# A Minibinder for a Bacterial Aldolase, Step by Step

Let's begin with an arginine. It sits in a loop of the target, a positive charge at the edge of a largely greasy surface, and a binder that covers this site has to satisfy both characters at once. The target is the bifunctional 4-hydroxy-2-oxoglutarate aldolase/2-dehydro-3-deoxy-phosphogluconate aldolase from Streptomyces, possibly one domain of it.

Target sequence: MTASVVSVLSGARILPVLTVPSVATAGPLADALTAGGARCAEVTFRTPDAEQVVKAMAAHGGLAVGAGAVLTSEQVERAVVAGARFVVSPGYDAEVVATCRELDVPVVPGVATATEVMRVLRAGLDTVKLFPAEPLGGMGMLKALAAPFPRARFLPT

The binder is a 77-residue minibinder. Starting design: MRRIRAKVKIRTKSGDEREVEIIGEYEDEDVKGAPVFEAKDTDGTLKVKIQLLEEDIDEEEALEFLKEVFSKYFNKQ

In silico complex, binder last:
Amino acid sequence: MTASVVSVLSGARILPVLTVPSVATAGPLADALTAGGARCAEVTFRTPDAEQVVKAMAAHGGLAVGAGAVLTSEQVERAVVAGARFVVSPGYDAEVVATCRELDVPVVPGVATATEVMRVLRAGLDTVKLFPAEPLGGMGMLKALAAPFPRARFLPT
Amino acid sequence: MRRIRAKVKIRTKSGDEREVEIIGEYEDEDVKGAPVFEAKDTDGTLKVKIQLLEEDIDEEEALEFLKEVFSKYFNKQ
Repeated sequence: MTASVVSVLSGARILPVLTVPSVATAGPLADALTAGGARCAEVTFRTPDAEQVVKAMAAHGGLAVGAGAVLTSEQVERAVVAGARFVVSPGYDAEVVATCRELDVPVVPGVATATEVMRVLRAGLDTVKLFPAEPLGGMGMLKALAAPFPRARFLPT
Repeated sequence: MRRIRAKVKIRTKSGDEREVEIIGEYEDEDVKGAPVFEAKDTDGTLKVKIQLLEEDIDEEEALEFLKEVFSKYFNKQ
């Protein structure tokens, strides 16, 4: 595990973000994703089975699997034990970030304001995403928000 | 809400080709972001959103990826 999400996702051009209906479909889905050229995937923690989906997809071995929609330190811990190599959260939460740091797993927080970008950078992170991107203006908002922060990497929208 | 309809050819276990329609949904044109695509199956609804990691990827490239994934996903069920 590296200190940066860029390293974990090295060479990938896209990140499929998945809400997977059942654990039974995780293996066939991992096969389909890798056959289509994916090198990573993010499993959202919106369902009770998300942890087991991460485990099954990580065991497949063809993908760098991460956990998305992570809101709590407990979810970080469960995701990492299941084999998640990165974490994505809809916002910046100090306990989530601290737990990711303790477990040596990179995290990408969502941001909507310059203050939130400043907090993420102060915490020693370098990568954020605009959330929610569409309602905030998408790429136009992203470019405006990123302008004062040359050291921050904004995932494209 | 805008919708994109795509037909994906899949090969059945017998080798026949079949088309499946996938519906991608977007916010209106004033809100920009990756589309969310849904595919229903007996086990529930698979949802896929494409987060771009590079700026030079466009909607057509992401859609072709999803067509490939959904084609293989349905062939494995």

The arginine is Arg13 of the target. Next to it, target residues Ile14 to Thr19 form a strand, flanked by helix residues such as Leu29, Ala32 and Leu33. The binder lays its strand 4 along that target strand, with backbone hydrogen bonds from Lys47, Lys49 and Gln51 to Thr19, Val17 and Leu15. Its loop after strand 4 meets Arg13, and its helix 1 covers the target's helix residues.

Structures and binding effects alike are computed, not measured, and may be mistaken. Each step is compared with the reference, the best design so far. Try guessing each result from the replacements alone.

## 1. K32E + E68D

The first step makes two replacements in the binder, K32E in a loop and E68D on helix 1. Predicted binding is essentially unchanged, so the reference stays. Lys32 only brushes target residues around Ala133 and Glu134. Glu32 forms a salt bridge with the target's Lys129 and rests against Phe131. Residue 68 has only light contact with Gly36 either way. A new charge pair looks attractive, but the prediction shows no benefit, perhaps because it lies at the rim.

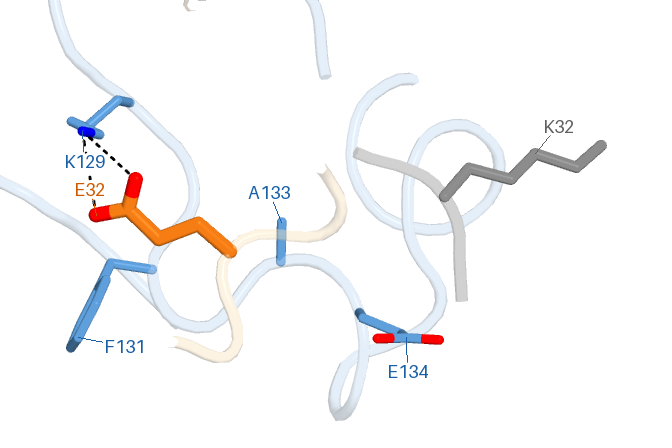
Close-up of K32E, old side chain gray and new one orange, with target residues Lys129, Phe131, Ala133 and Glu134 in blue. The close-ups each come from a single predicted structure, whose polar contacts are dashed; the text counts only contacts that most of the models share.

## 2. K47R + E68Q

Now K47R on strand 4 joins E68Q on helix 1. The pair is predicted to be tolerated, with no real change, and the reference stays. Residue 47 keeps its backbone hydrogen bond with the target's Thr19, and Gln68 still grazes Gly36. Arginine and lysine are both long and positively charged, which probably explains why this swap is quiet.

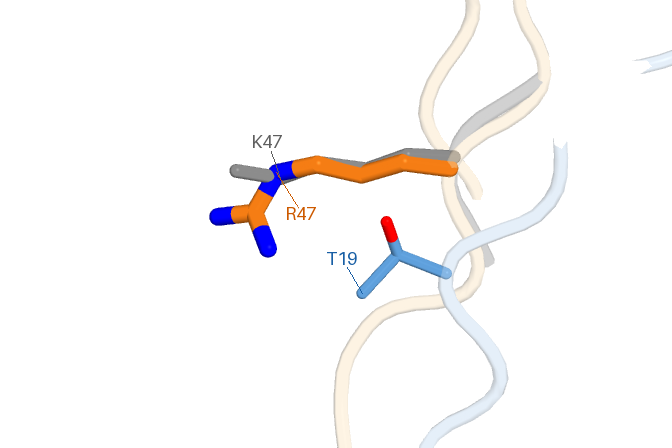
Close-up of K47R, with the target's Thr19.

## 3. V48Q + Q77N

This step places V48Q in the middle of strand 4 and Q77N at the very end of the chain. Together they are predicted to be severely damaging, and the reference stays. In the reference, Val48 sits against the target's Leu18, while Gln77 merely grazes Thr25. With both replacements, the model no longer places the binder reliably. A likely reason is that glutamine brings a polar group to a greasy spot, though the pair was not separated.

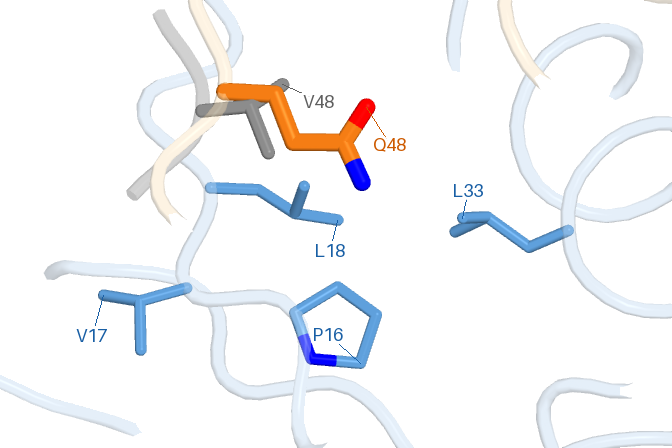
Close-up of V48Q, with target residues Pro16, Val17, Leu18 and Leu33.

## 4. K47V + I57V

Here K47V on strand 4 comes with I57V in the loop before helix 1. Predicted binding is stronger, and this design becomes the new reference. Val57 still covers Arg13 and Ile14, as Ile57 did. Val47 no longer holds a lasting contact with the target, and small contacts from Glu55 and Phe65 disappear. The contacts therefore don't explain the gain, and nothing here says which replacement provides it.

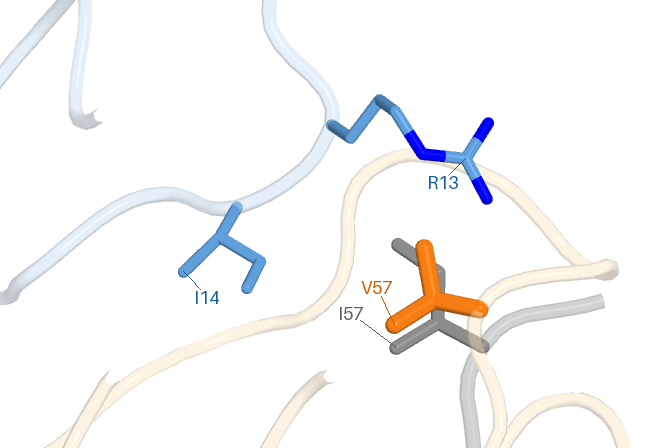
Close-up of I57V, with target residues Arg13 and Ile14.

## 5. G33A + F65L

Next come G33A in a loop and F65L on helix 1. The pair is predicted to weaken binding, and the reference stays. Ala33 gains a contact with the target's Glu134. Leu65 still reaches Ile14, Gly36 and Ala38, but loses the contact Phe65 makes with Pro16. Leucine is smaller than phenylalanine and lacks its flat ring, so it may cover this greasy patch less fully. G33A could still share the blame.

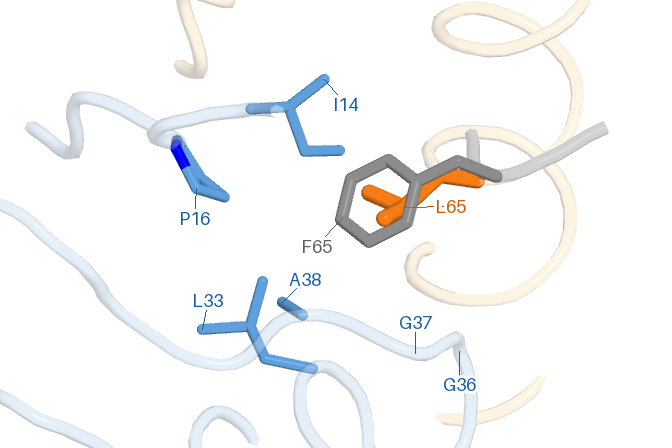
Close-up of F65L, with target residues Ile14, Pro16, Leu33, Gly36, Gly37 and Ala38.

## 6. L52F + E61Q

L52F lies at the end of strand 4, and E61Q on helix 1. Predicted binding is weaker, so the reference is kept. Phe52 touches Arg13, Ile14 and Pro156 as lightly as Leu52 did, so its extra bulk finds no new surface. Gln61 loses the salt bridge that Glu61 makes with Arg13, since it carries no charge. That is the visible loss, but whether it or the bulkier Phe52 does the harm is open.

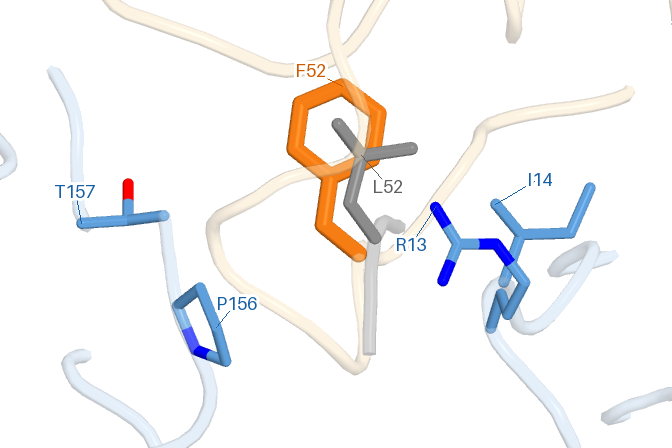
Close-up of L52F, with target residues Arg13, Ile14, Pro156 and Thr157.

## 7. P35K + Y73D

This step combines P35K, in a loop, with Y73D, near the end of helix 1. The result is a large predicted loss, and the reference stays. Pro35 rests on the target's Thr157, and Lys35 mostly lets go. Tyr73 covers Pro28 and Leu29, where Asp73 only grazes Pro28. Nearby, Leu46 also loses Leu29. A small, charged aspartate is probably a poor substitute for an aromatic ring on this greasy surface, although P35K may contribute.

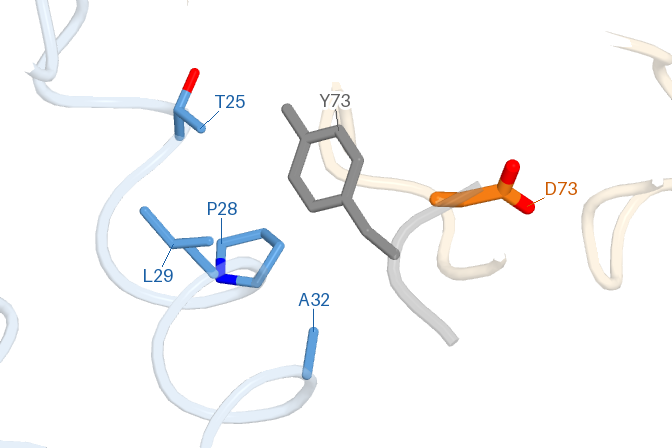
Close-up of Y73D, with target residues Thr25, Pro28, Leu29 and Ala32.

## 8. E27D + T45G

E27D is in a loop and T45G on strand 4. The two are predicted to be advantageous together, and the design carrying them becomes the reference. That may surprise you: Glu27 contacts Met139 and hydrogen-bonds to the target backbone at Met139 and Gly140, and the shorter Asp27 gives all of that up. Gly45 adds only a light touch on Thr19 and Pro21. The contacts don't account for the gain, and the two effects can't be separated.

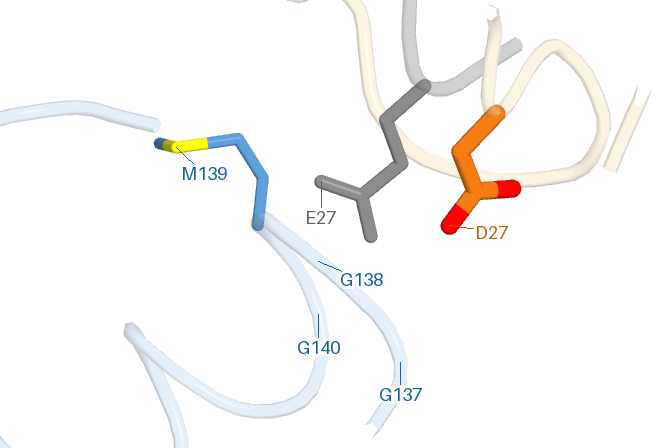
Close-up of E27D, with target residues Gly137, Gly138, Met139 and Gly140.

## 9. V48I + K49L

Two neighbors on strand 4 change at once, V48I and K49L. Predicted binding holds level, and the reference stays. Ile48 keeps Leu18 and adds Pro16. Leu49 keeps the backbone hydrogen bond with Val17 and adds side-chain contact there. Compare V48Q in step 3: isoleucine stays greasy where glutamine does not, which may be why this version is accepted.

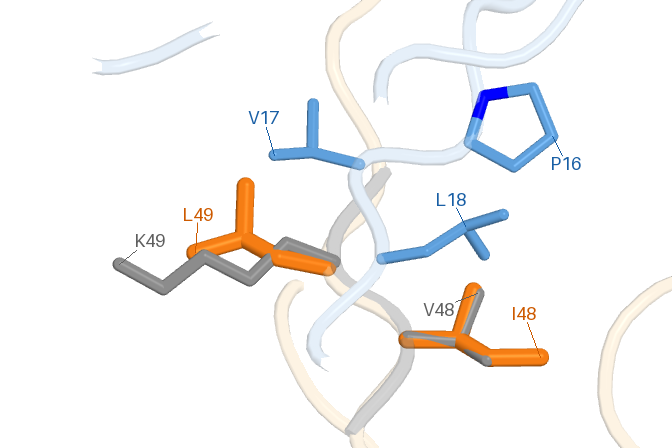
Close-up of V48I and K49L, with target residues Pro16, Val17 and Leu18.

## 10. V47K + K67L

V47K returns strand 4 to its original lysine, while K67L changes helix 1. The pair is predicted to stabilize the complex, and it becomes the new reference. Lys47 makes the same contacts with Thr19 as Val47, backbone hydrogen bond included. Residue 67 has no lasting target contact before or after. Val48 does gain Pro16, but that is thin evidence. Position 47 has now changed in both directions within improved pairs, so neither side chain can claim the credit.

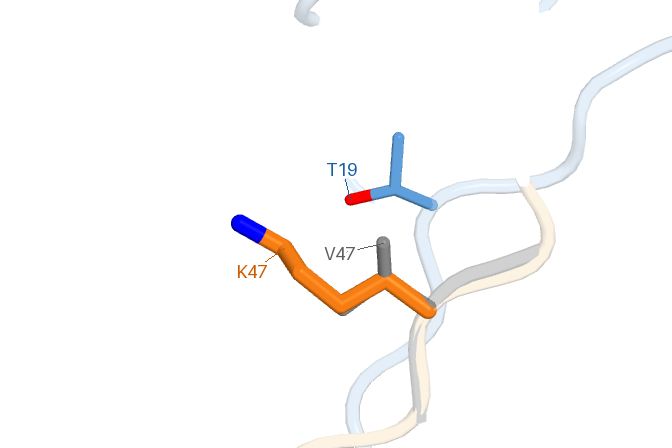
Close-up of V47K, with the target's Thr19.

## 11. E54S + K72R

E54S sits in the loop facing Arg13, and K72R on helix 1. Predicted binding barely moves, and the reference stays. Ser54 loses the salt bridge to Arg13 but stays against it, now with a backbone hydrogen bond. Arg72 keeps Lys72's contacts with Ala32 and Ala35. Serine is uncharged but still polar, which may be enough beside an arginine that other acids also reach.

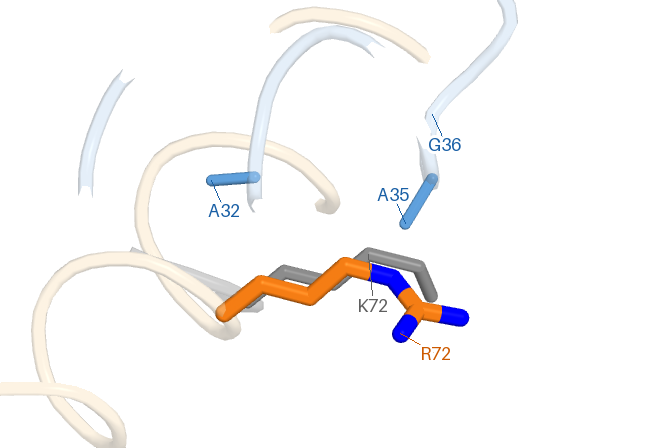
Close-up of K72R, with target residues Ala32, Ala35 and Gly36.

## 12. M1L + E54D

M1L is at the start of the chain, and E54D returns us to the Arg13 loop. The step is predicted to be neutral, leaving the reference in place. Asp54 keeps the salt bridge with Arg13, though the one from Asp56 drops out. Leu1 only grazes Glu134. Aspartate carries the same negative charge as glutamate, a plausible reason for the calm result.

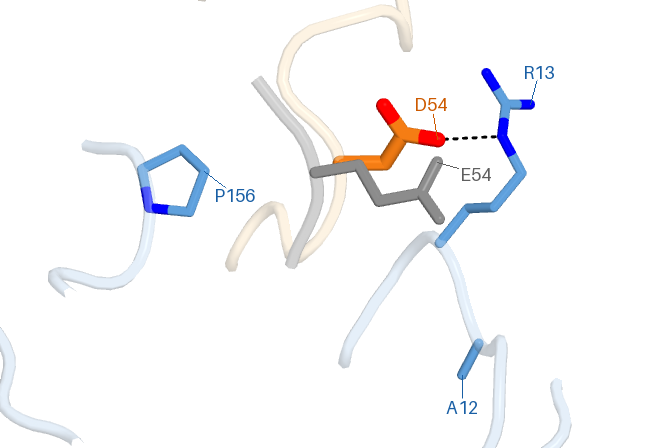
Close-up of E54D, with target residues Ala12, Arg13 and Pro156.

## 13. F37T + L53I

F37T is on strand 3, away from the target, and L53I in the loop after strand 4. Predicted binding is about even, so the reference remains. Ile53 keeps the backbone hydrogen bond with Arg13 and the contacts with Leu9, Ala12, Ile14 and Leu15, losing only Leu155. The two side chains are equally greasy and similar in size, which probably makes them interchangeable here.

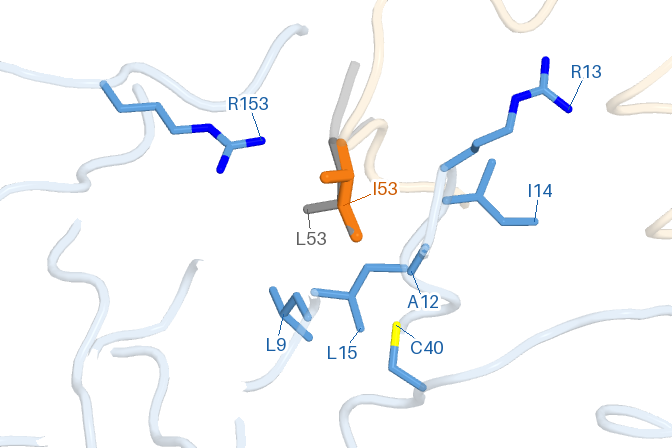
Close-up of L53I, with target residues Leu9, Ala12, Arg13, Ile14, Leu15, Cys40 and Arg153.

## 14. E25Q + E55L

E25Q is on strand 2, and E55L in the loop after strand 4. The model sees no meaningful difference, and the reference stays. Glu25 sits close to the target's Glu134, two like charges together. Gln25 removes that clash and forms a hydrogen bond with Glu134, yet no predicted gain follows. Leu55 rests on Pro156 just as Glu55 did.

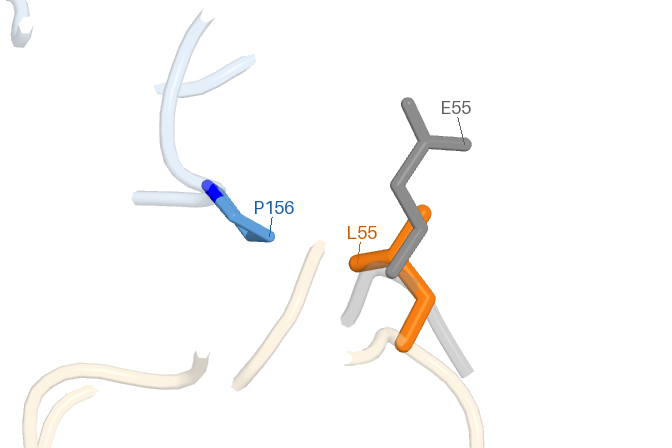
Close-up of E55L, with the target's Pro156.

## 15. F37D + V69A

F37D revisits strand 3, and V69A trims helix 1. Together they are predicted to destabilize the complex badly, and the reference stays. Val69 sits on the target's Leu33, while Ala69 has only faint contact there. The smaller alanine probably fills less of this greasy surface. Residue 37 has no lasting target contact, but a charge replacing phenylalanine could disturb the binder itself, so the blame stays shared.

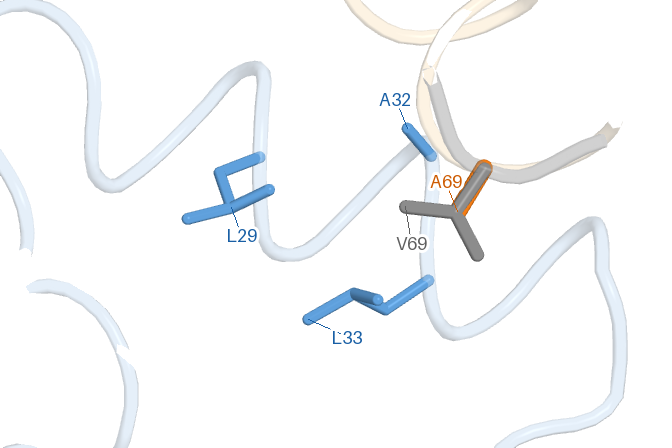
Close-up of V69A, with target residues Leu29, Ala32 and Leu33.

## 16. F37Y + E54L

Positions 37 and 54 change together, as F37Y + E54L. This brings a large predicted loss, and the reference is retained. Leu54 gives up the salt bridge and nearly all contact with Arg13. Gln51, nearby, also loses Leu155 and its hydrogen bond to the backbone of Pro156. Serine and aspartate were both accepted at 54, so the trouble may be a greasy side chain beside a charged one, though F37Y is not cleared.

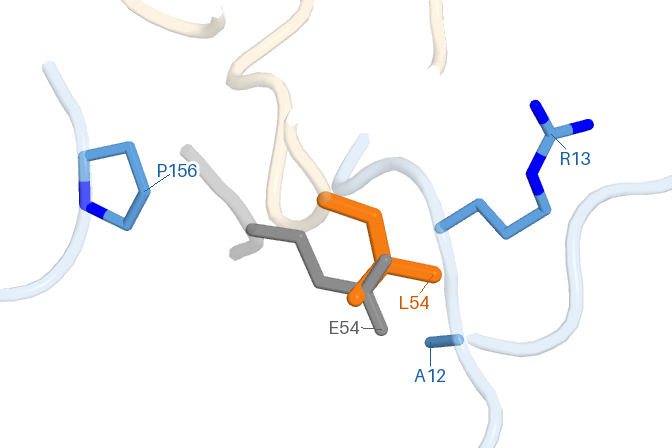
Close-up of E54L, with target residues Ala12, Arg13 and Pro156.

## 17. E25R + E61Q

E25R reverses a charge on strand 2, and E61Q comes back on helix 1. The combination is predicted to be tolerated, with the reference unchanged. Arg25 forms a salt bridge with Glu134, as opposite charges should. Gln61 again loses its salt bridge with Arg13. One may offset the other, or neither may matter much; this pair can't say.

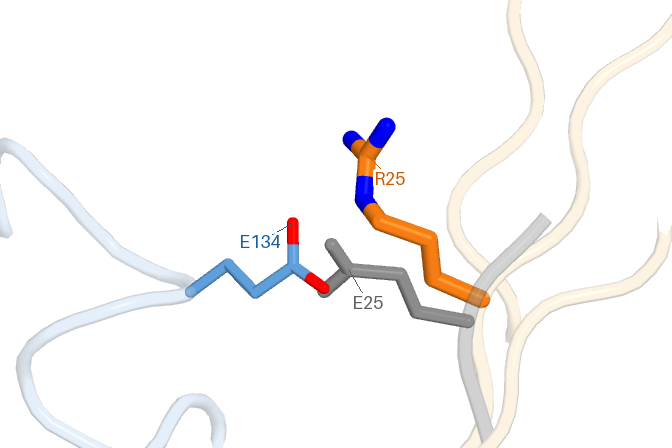
Close-up of E25R, with the target's Glu134.

## 18. E55V + Y73T

E55V is in the loop after strand 4, and Y73T on helix 1. Predicted binding is weaker, so the reference stands. Val55 keeps Pro156. Thr73 still meets Pro28 and Leu29, but loses Thr25, and Leu46 lets go of Pro21 and Leu29. Threonine has no aromatic ring and is much smaller than tyrosine, so it likely covers less, in line with Y73D earlier.

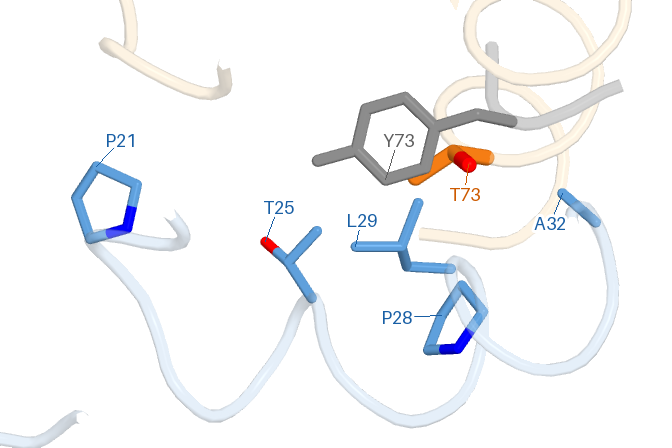
Close-up of Y73T, with target residues Pro21, Thr25, Pro28, Leu29 and Ala32.

## 19. L46Q + L53E

The last step puts polar side chains at two leucines, L46Q on strand 4 and L53E in the loop after it. It is predicted to be highly damaging, and the reference stays. Leu46 covers Val20, Pro21 and Leu29; Leu53 covers a broad patch from Leu9 to Leu15, plus Leu155. With both replaced, the predicted placement of the binder is no longer dependable. Burying polar or charged groups against greasy surface is the probable cost, though the two shares can't be divided.

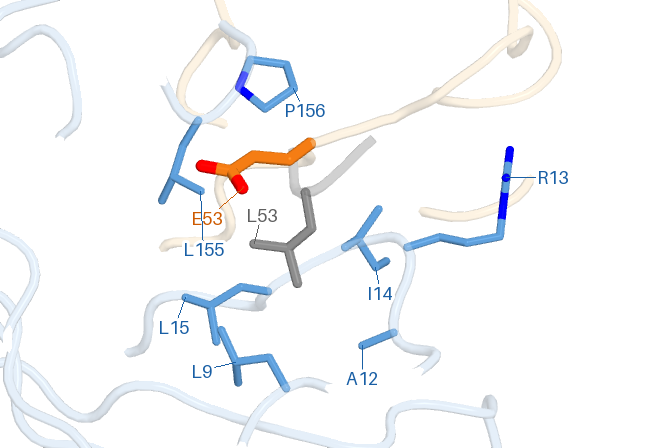
Close-up of L53E, the variant laid onto the earlier design's pose, with target residues Leu9, Ala12, Arg13, Ile14, Leu15, Leu155 and Pro156.

## The design we end with

The best design is the one from step 10. It differs from the start by E27D, T45G, I57V and K67L, with Lys47 back in place, and its predicted binding is far stronger than the start's.

Final design: MRRIRAKVKIRTKSGDEREVEIIGEYDDEDVKGAPVFEAKDTDGGLKVKIQLLEEDVDEEEALEFLLEVFSKYFNKQ

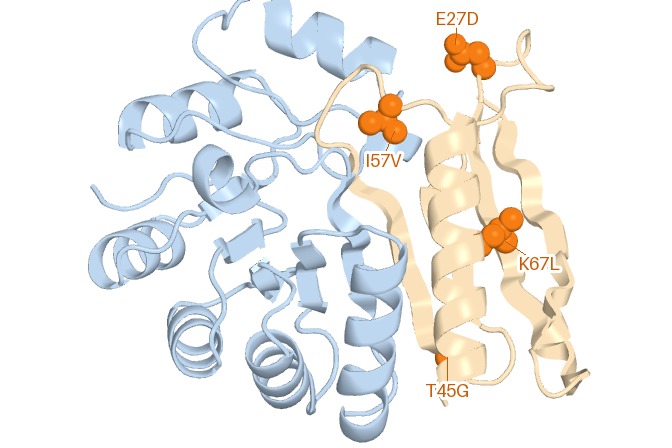
The whole final complex, target in pale blue and binder in pale orange, with the side chains that differ from the start as orange spheres.

## What this target wants from a binder

The predictions favor a greasy core on the binder. Position 48 suits valine or isoleucine, and 53 leucine or isoleucine; the pairs that put polar groups there fare very badly. Leu46 probably belongs to the same core, though it was tested only alongside L53E. On helix 1, the predictions favor keeping Phe65, Val69 and Tyr73, whose smaller or polar substitutes all appear in weakened pairs. Tyr73 has the best support, with two different substitutes in two losing pairs.

Around Arg13, they favor acidic or at least polar side chains. Position 54 accepts glutamate, aspartate or serine, while leucine there coincides with a large loss. Glu61 offers another salt bridge, but its value is unsettled.

Some positions are forgiving. Residue 47 keeps its backbone hydrogen bond with Thr19 as lysine, arginine or, in one reference, valine. Position 25, facing Glu134, takes glutamate, glutamine or arginine without a predicted gain, so an added charge pair at the edge is no promise of tighter binding.

Finally, the improved designs owe little to visible new contacts, and their replacements always came in pairs. Treat I57V, E27D, T45G and K67L as a useful set, not as four proven improvements. Above all, the predictions advise against putting polar groups into the greasy center or a greasy one against Arg13.